User: The target is a plant ADF-H domain-containing protein: MAMAFKMATEGMRVKQECLSSFMEMKWKKASRYVVFKIDEKSREVMVDKVGRPGDGYEGLAASLPLDDCRYAVFDFDFVTVDNCQKSKIFFITWSPTASRIRSKMLYATSKQGLRRLLEGIHYEVQATDAAEMGFDVIKERAK

The starting binder is a nanobody, numbered sequentially along its chain: QVQLQESGGGLVQPGGSLRLSCAASGTIVSENIMGWYRQAPGKERELVASILTSGTLFYAESVEGRFTISRDNVKNTLYLQMNSLKPEDTAMYYCRDFMTMSWGQGTQVTVSS

In silico complex, binder last:
Amino acid sequence: MAMAFKMATEGMRVKQECLSSFMEMKWKKASRYVVFKIDEKSREVMVDKVGRPGDGYEGLAASLPLDDCRYAVFDFDFVTVDNCQKSKIFFITWSPTASRIRSKMLYATSKQGLRRLLEGIHYEVQATDAAEMGFDVIKERAK
Amino acid sequence: QVQLQESGGGLVQPGGSLRLSCAASGTIVSENIMGWYRQAPGKERELVASILTSGTLFYAESVEGRFTISRDNVKNTLYLQMNSLKPEDTAMYYCRDFMTMSWGQGTQVTVSS
């Protein structure tokens, strides 16, 4: 029985920085997004990039590679018709068409390990291209 | 094996204080994301306070200014100092190591007149 298959079905090790960065985004508004990646050699989920407060959706989209998978969390901040400030947190699975099949499978099977640590996610989105990350799509899911 | 043992709960009058302790083994309190949760009867467990690896502290809005989370590296112990206690603070209080997702048995805090 290959060790890699067992680790993949039980998820990868998740570095504490993943949870720390998410908690700082959620509770301290330290960032608008955090991008995570899998390091295949070490078998770990780790932080790839932490956005700045002014680095919103456009910065997140620019941070996602066209040929590899990622996970991300995004704090979508908007104003309701009643002038109330609202925040909805999205968990995004980025799986672009040009990514390797092995990468797609690895991210699909490892998702639960990271996801289970992230309390307070309102919506989950799976995106295969930048169009699925458009403002209208995110706003529609936040309603 | 991570083991967490809460203590220090009890019965107090409104306005009183209690200090909860969480003795840990199999993990190093000062090097991990740690926190306190509580669960009132008929309610979901809720996060009360946490301390991140960066040293950042978080408190639920309902306890901000009244509760203080801290730790003692020598004793490998997490603390929750609870002041100005209200009947609404009545709950079972749990210590948590966030990465292992394990829970202790909890310690009961009851605030009644």

Where do they meet?

Reply: The site comprises the target's helical Gln16, Leu19, Ser20, Met23, Glu24, Trp27, Lys28, Arg116 and Leu117, plus loop residues Val14, Lys15 and Glu119. All structures and binding changes here are predictions, not measurements. Each round mutates the incumbent, the best binder so far.

User: N32R changes the binder's CDR1, where Asn32 hydrogen-bonds to the target's Gln16. Is attachment predicted to improve?

Reply: Yes, it improves, and N32R carries forward. Arg32 only grazes Gln16, so the contacts don't explain the gain.

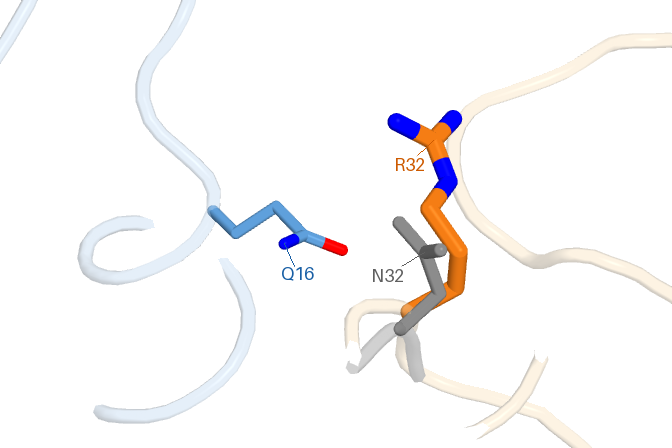
N32R beside Gln16, with old side chains gray, new ones orange and target residues blue. Only one of the repeated predictions is pictured each time, with dashes for its possible hydrogen bonds; a bond that most other predictions lack is treated as absent in the text.

User: In I33N+F98Y, Ile33 packs against the target's Gln16, Leu19, Ser20 and Met23, with a backbone hydrogen bond to Gln16. CDR3's Phe98 meets Leu19 and Met23. What's the predicted outcome?

Reply: A large reduction, with no reliable pose. Both mutations bring polar groups to a greasy patch, which may be costly.

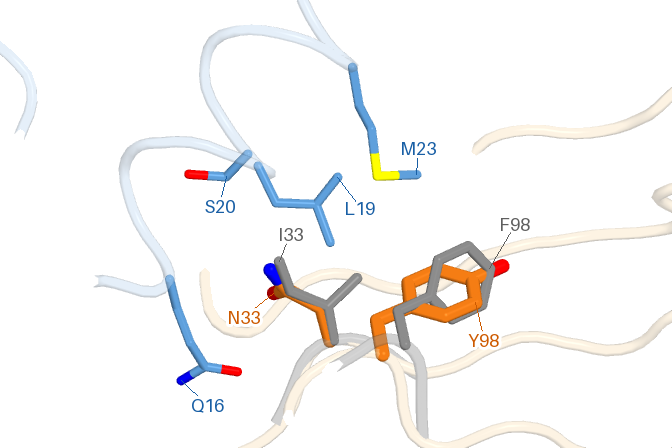
I33N+F98Y overlaid on the incumbent's pose, near the target's Gln16, Leu19, Ser20 and Met23.

User: I33L+L52H changes Ile33 again, plus CDR2's Leu52, which rests on the target's Ser20, Met23 and Glu24. Does predicted binding go down?

Reply: Yes, sharply, and the placement becomes uncertain. Leucine branches differently from isoleucine and histidine is more polar, so either could spoil the fit.

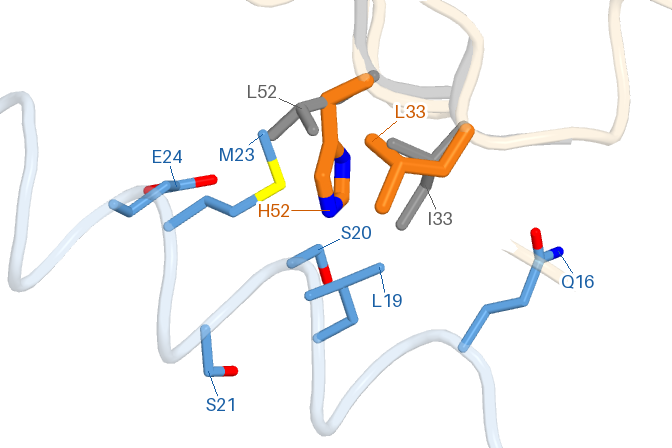
I33L+L52H overlaid on the incumbent's pose, along the target's Gln16 to Glu24.

User: F58A removes a CDR2 ring lying against the target's Met23, Glu24, Trp27 and Lys28. Is modelled binding better, or not?

Reply: It's far worse, with no dependable pose. Alanine probably offers too little hydrophobic bulk to cover Trp27 and its neighbours.

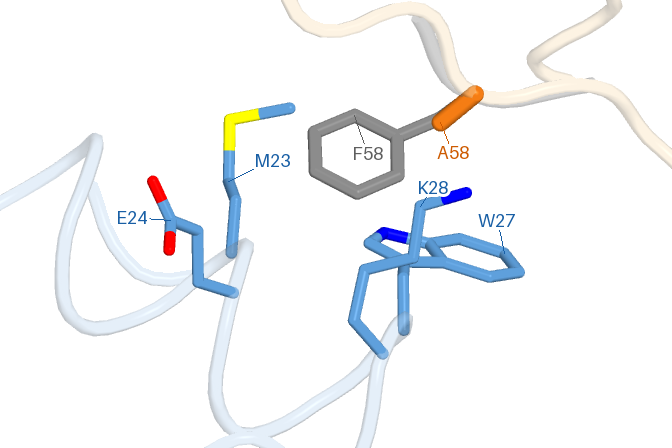
F58A overlaid on the incumbent's pose, near the target's Met23, Glu24, Trp27 and Lys28.

User: E31Y+F58D replaces that ring and CDR1's Glu31, whose backbone hydrogen-bonds to the target's Gln16. Is tighter attachment expected?

Reply: No, much weaker, with no settled pose. Aspartate puts negative charge near the target's Trp27 and Glu24, a plausible cause, though Tyr31 may contribute.

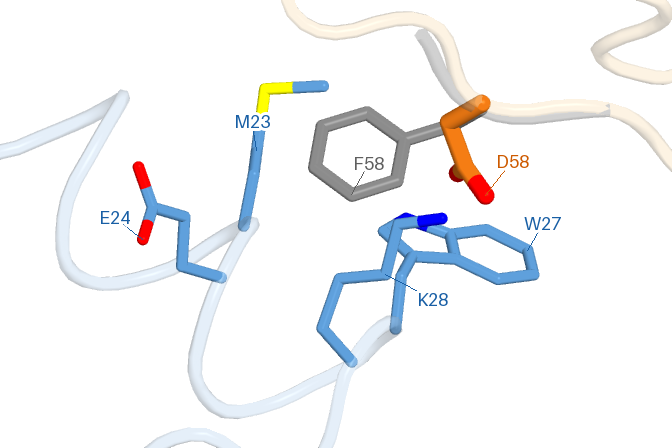
F58D overlaid on the incumbent's pose, near the target's Met23, Glu24, Trp27 and Lys28.

User: I33V+L52I alters both binder residues flanking the target's Ser20 and Met23. What's the computed result?

Reply: A reduction. Ile52 keeps leucine's contacts, but Val33 retains only Leu19 and the backbone bond to Gln16. The binder's Glu31 loses its bond, while Arg32 gains the target's Gln16 and Met99 gains Val14. Valine may be too short.

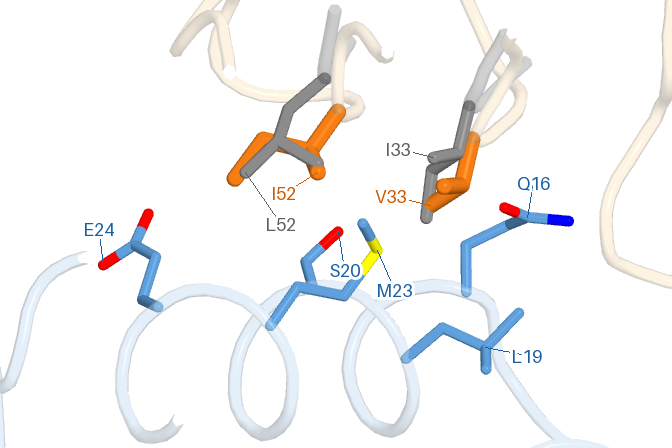
I33V+L52I near the target's Gln16, Leu19, Ser20, Met23 and Glu24.

User: R32K+I33V changes Arg32, which grazes the target's Gln16, and Ile33, which spans Gln16 to Met23. Does predicted binding fall?

Reply: Yes, steeply. Lys32 packs on Gln16 and the binder's Met99 reaches Val14, but Val33 again sheds contacts and Glu31's bond disappears. The repetition implicates valine, without explaining the larger drop.

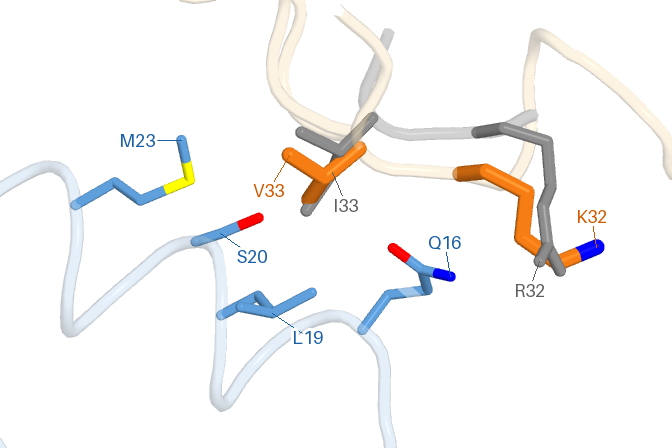
R32K+I33V near the target's Gln16, Leu19, Ser20 and Met23.

User: In T53N+F98L, CDR2's Thr53 brushes the target's Gln16, while Phe98 covers Leu19 and Met23. Is modelled binding better?

Reply: Better, yes, and both mutations join the incumbent. Each keeps its predecessor's contacts. Leucine may fit the hydrophobic patch more comfortably, but neither mutation can be credited alone.

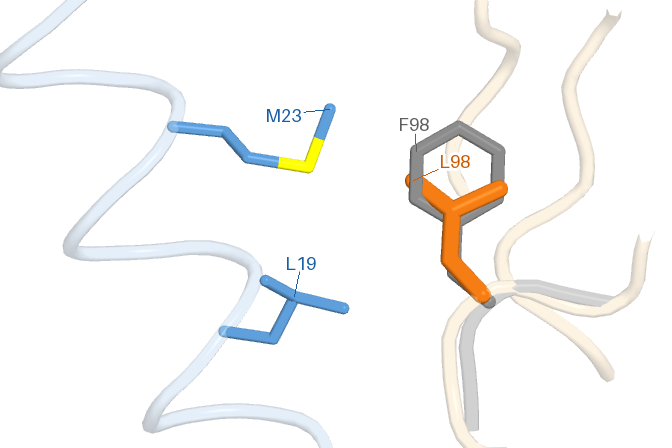
F98L beside the target's Leu19 and Met23.

User: I33P replaces Ile33, now touching the target's Gln16, Leu19 and Ser20. Is attachment predicted to improve?

Reply: No, it weakens greatly. Pro33 keeps Gln16 and Leu19 but misses Ser20. Its ring probably lacks reach and may distort CDR1.

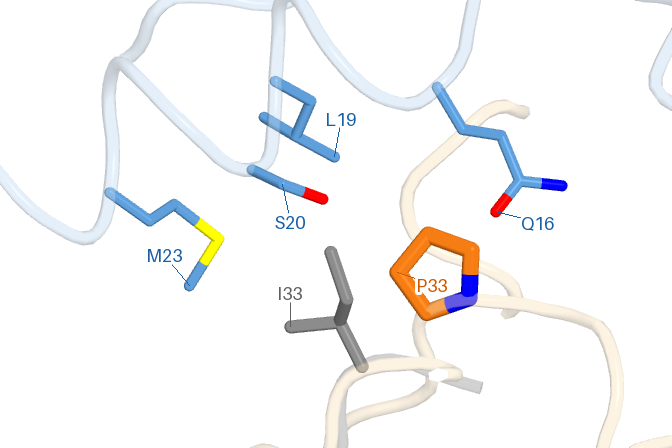
I33P near the target's Gln16, Leu19, Ser20 and Met23.

User: In L57N+R96H, CDR2's Leu57 makes a backbone hydrogen bond to the target's Lys28, and CDR3's Arg96 forms a salt bridge with Glu119. What's the predicted outcome?

Reply: A reduction. Asn57 preserves the backbone bond, but His96 finds no lasting partner. Shorter and mostly neutral, histidine likely cannot replace arginine's charge pairing.

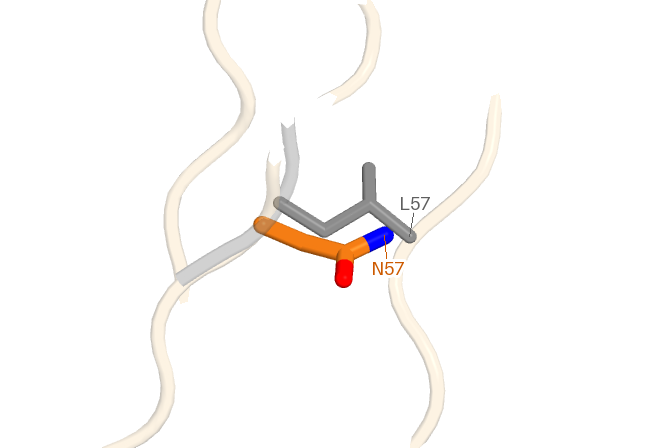
L57N, with no target residue close enough to draw.

User: E31N+R96H changes Glu31, backbone-bonded to the target's Gln16, and the arginine paired with Glu119. Does computed binding drop?

Reply: Yes, heavily. Asn31 keeps the backbone bond, but the salt bridge disappears and the binder shifts position. Both His96 variants lose that bridge, suggesting it matters.

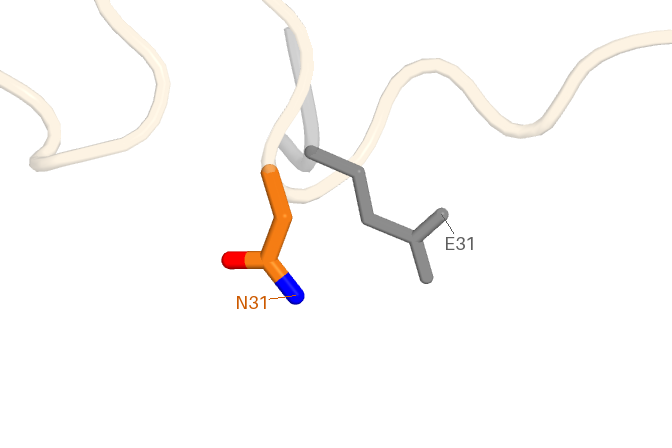
E31N, with no target residue close enough to draw.

User: In I33T+Y59L, Ile33 meets the target's Gln16, Leu19 and Ser20, while CDR2's Tyr59 skims Trp27. Is predicted binding better, or not?

Reply: It's much worse. Thr33 hydrogen-bonds to Gln16 through backbone and side chain, but packs only on Leu19. Leu59 still skims Trp27. The new bonds seemingly cannot repay the lost packing.

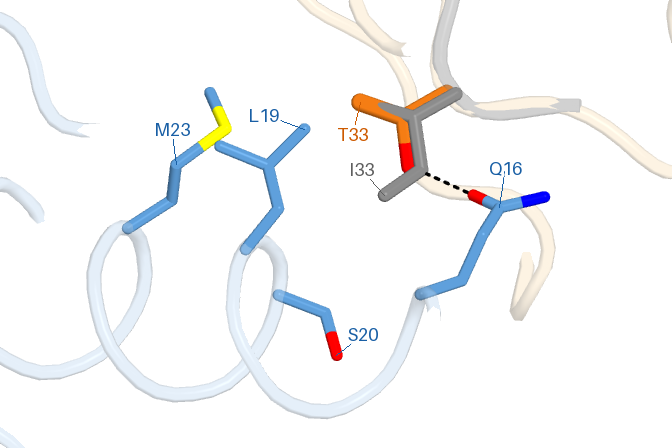
I33T near the target's Gln16, Leu19, Ser20 and Met23.

User: L52H alone replaces the leucine now against the target's Ser20 and Met23. Is stronger attachment expected?

Reply: No, far weaker, with no trustworthy pose. Histidine by itself is enough here, probably because its flat, polar ring suits Met23 poorly.

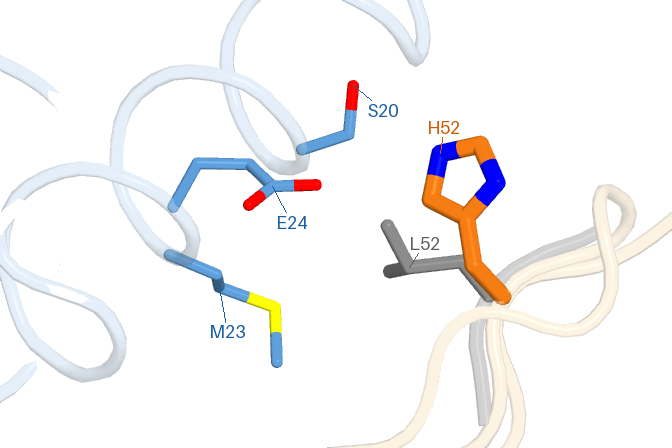
L52H overlaid on the incumbent's pose, near the target's Ser20, Met23 and Glu24.

User: Y59Q+R96V changes the light contact with the target's Trp27 and the salt bridge to Glu119. What's the modelled result?

Reply: A large reduction, leaving the pose uncertain. Valine cannot pair with Glu119, echoing the His96 losses, although Gln59's share is unknown.

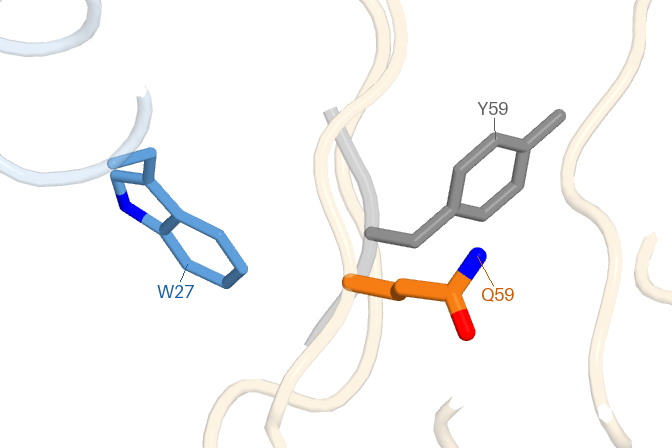
Y59Q beside the target's Trp27.

User: In F58I+Y59I, Phe58 covers the target's Met23, Glu24, Trp27 and Lys28, and Tyr59 skims Trp27. Does predicted binding go down?

Reply: No, it goes up, and both mutations carry forward. Ile58 packs only on Trp27 and Lys28, while Ile59 remains peripheral. Hydrophobic bulk at 58 apparently suffices without a ring, but the contacts don't explain the gain or assign credit.

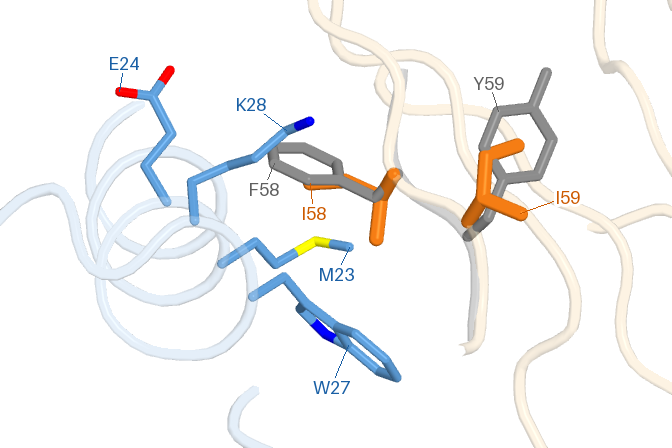
F58I+Y59I near the target's Met23, Glu24, Trp27 and Lys28.

User: In I33Q+M101Q, Ile33 touches the target's Gln16, Leu19 and Ser20, and CDR3's Met101 lies against Arg116. Is computed binding better?

Reply: It's far worse, with no convincing pose. Both mutations trade nonpolar surface for amides. Earlier losses make position 33 suspect, without clearing Gln101.

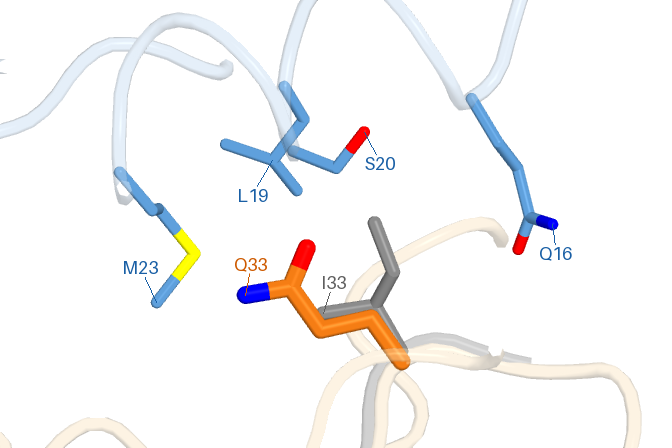
I33Q overlaid on the incumbent's pose, near the target's Gln16, Leu19, Ser20 and Met23.

User: T56Y enlarges CDR2's Thr56, which brushes the target's Glu24 and Lys28. Is attachment predicted to improve?

Reply: No, it weakens. Tyr56 packs against Lys28, so the contacts offer no clear explanation for the loss.

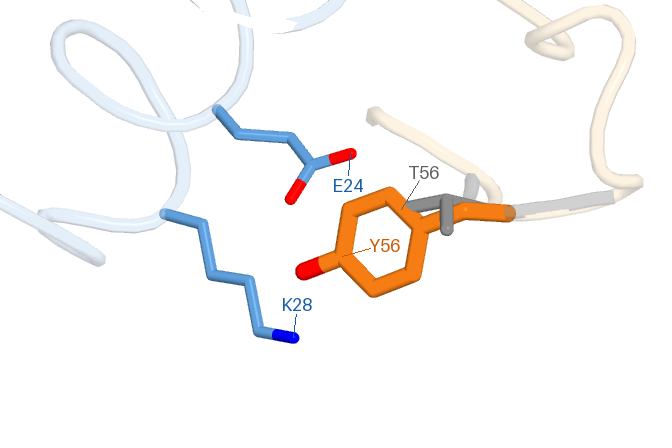
T56Y near the target's Glu24 and Lys28.

User: Which design comes out best?

Reply: The one carrying N32R+T53N+F98L+F58I+Y59I, with a confidently modelled interface and much better predicted binding than the start: QVQLQESGGGLVQPGGSLRLSCAASGTIVSERIMGWYRQAPGKERELVASILNSGTLIIAESVEGRFTISRDNVKNTLYLQMNSLKPEDTAMYYCRDLMTMSWGQGTQVTVSS

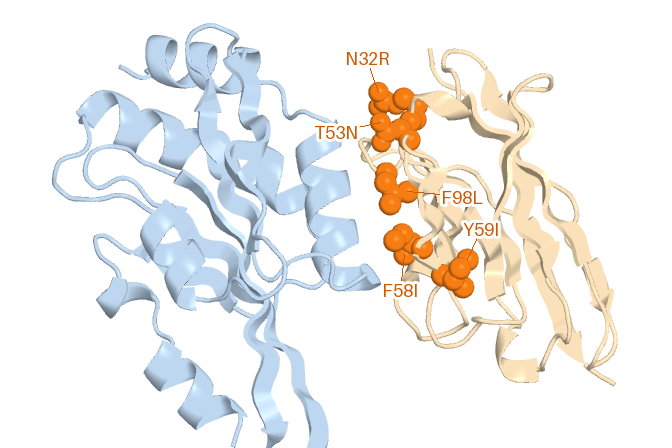
The final complex, with the target pale blue, the binder pale orange and mutated side chains as orange spheres.

User: What does this target want from a binder?

Reply: The predictions favor aliphatic side chains along the target's helix: Ile33 against Gln16, Leu19 and Ser20; Leu52 against Ser20, Met23 and Glu24; Leu98 on Met23; and Ile58 on Trp27 and Lys28. Every variant replacing Ile33 fares worse, though only proline appears alone. They also favor a long, positive Arg96 opposite the target's Glu119, and Arg32 at the edge.

Supporting contacts come from the binder's framework, with Tyr37 hydrogen-bonding to Glu119 and Leu47 on Trp27. In CDR3, Met99 meets Gln16, Leu19 and Leu117, and Met101 meets Arg116. The backbones of Glu31 and Leu57 bond to Gln16 and Lys28, respectively.

The predictions discourage shortening position 33 or making it polar, histidine at 52, tiny or acidic residues at 58, tyrosine at 56, and losing the salt bridge.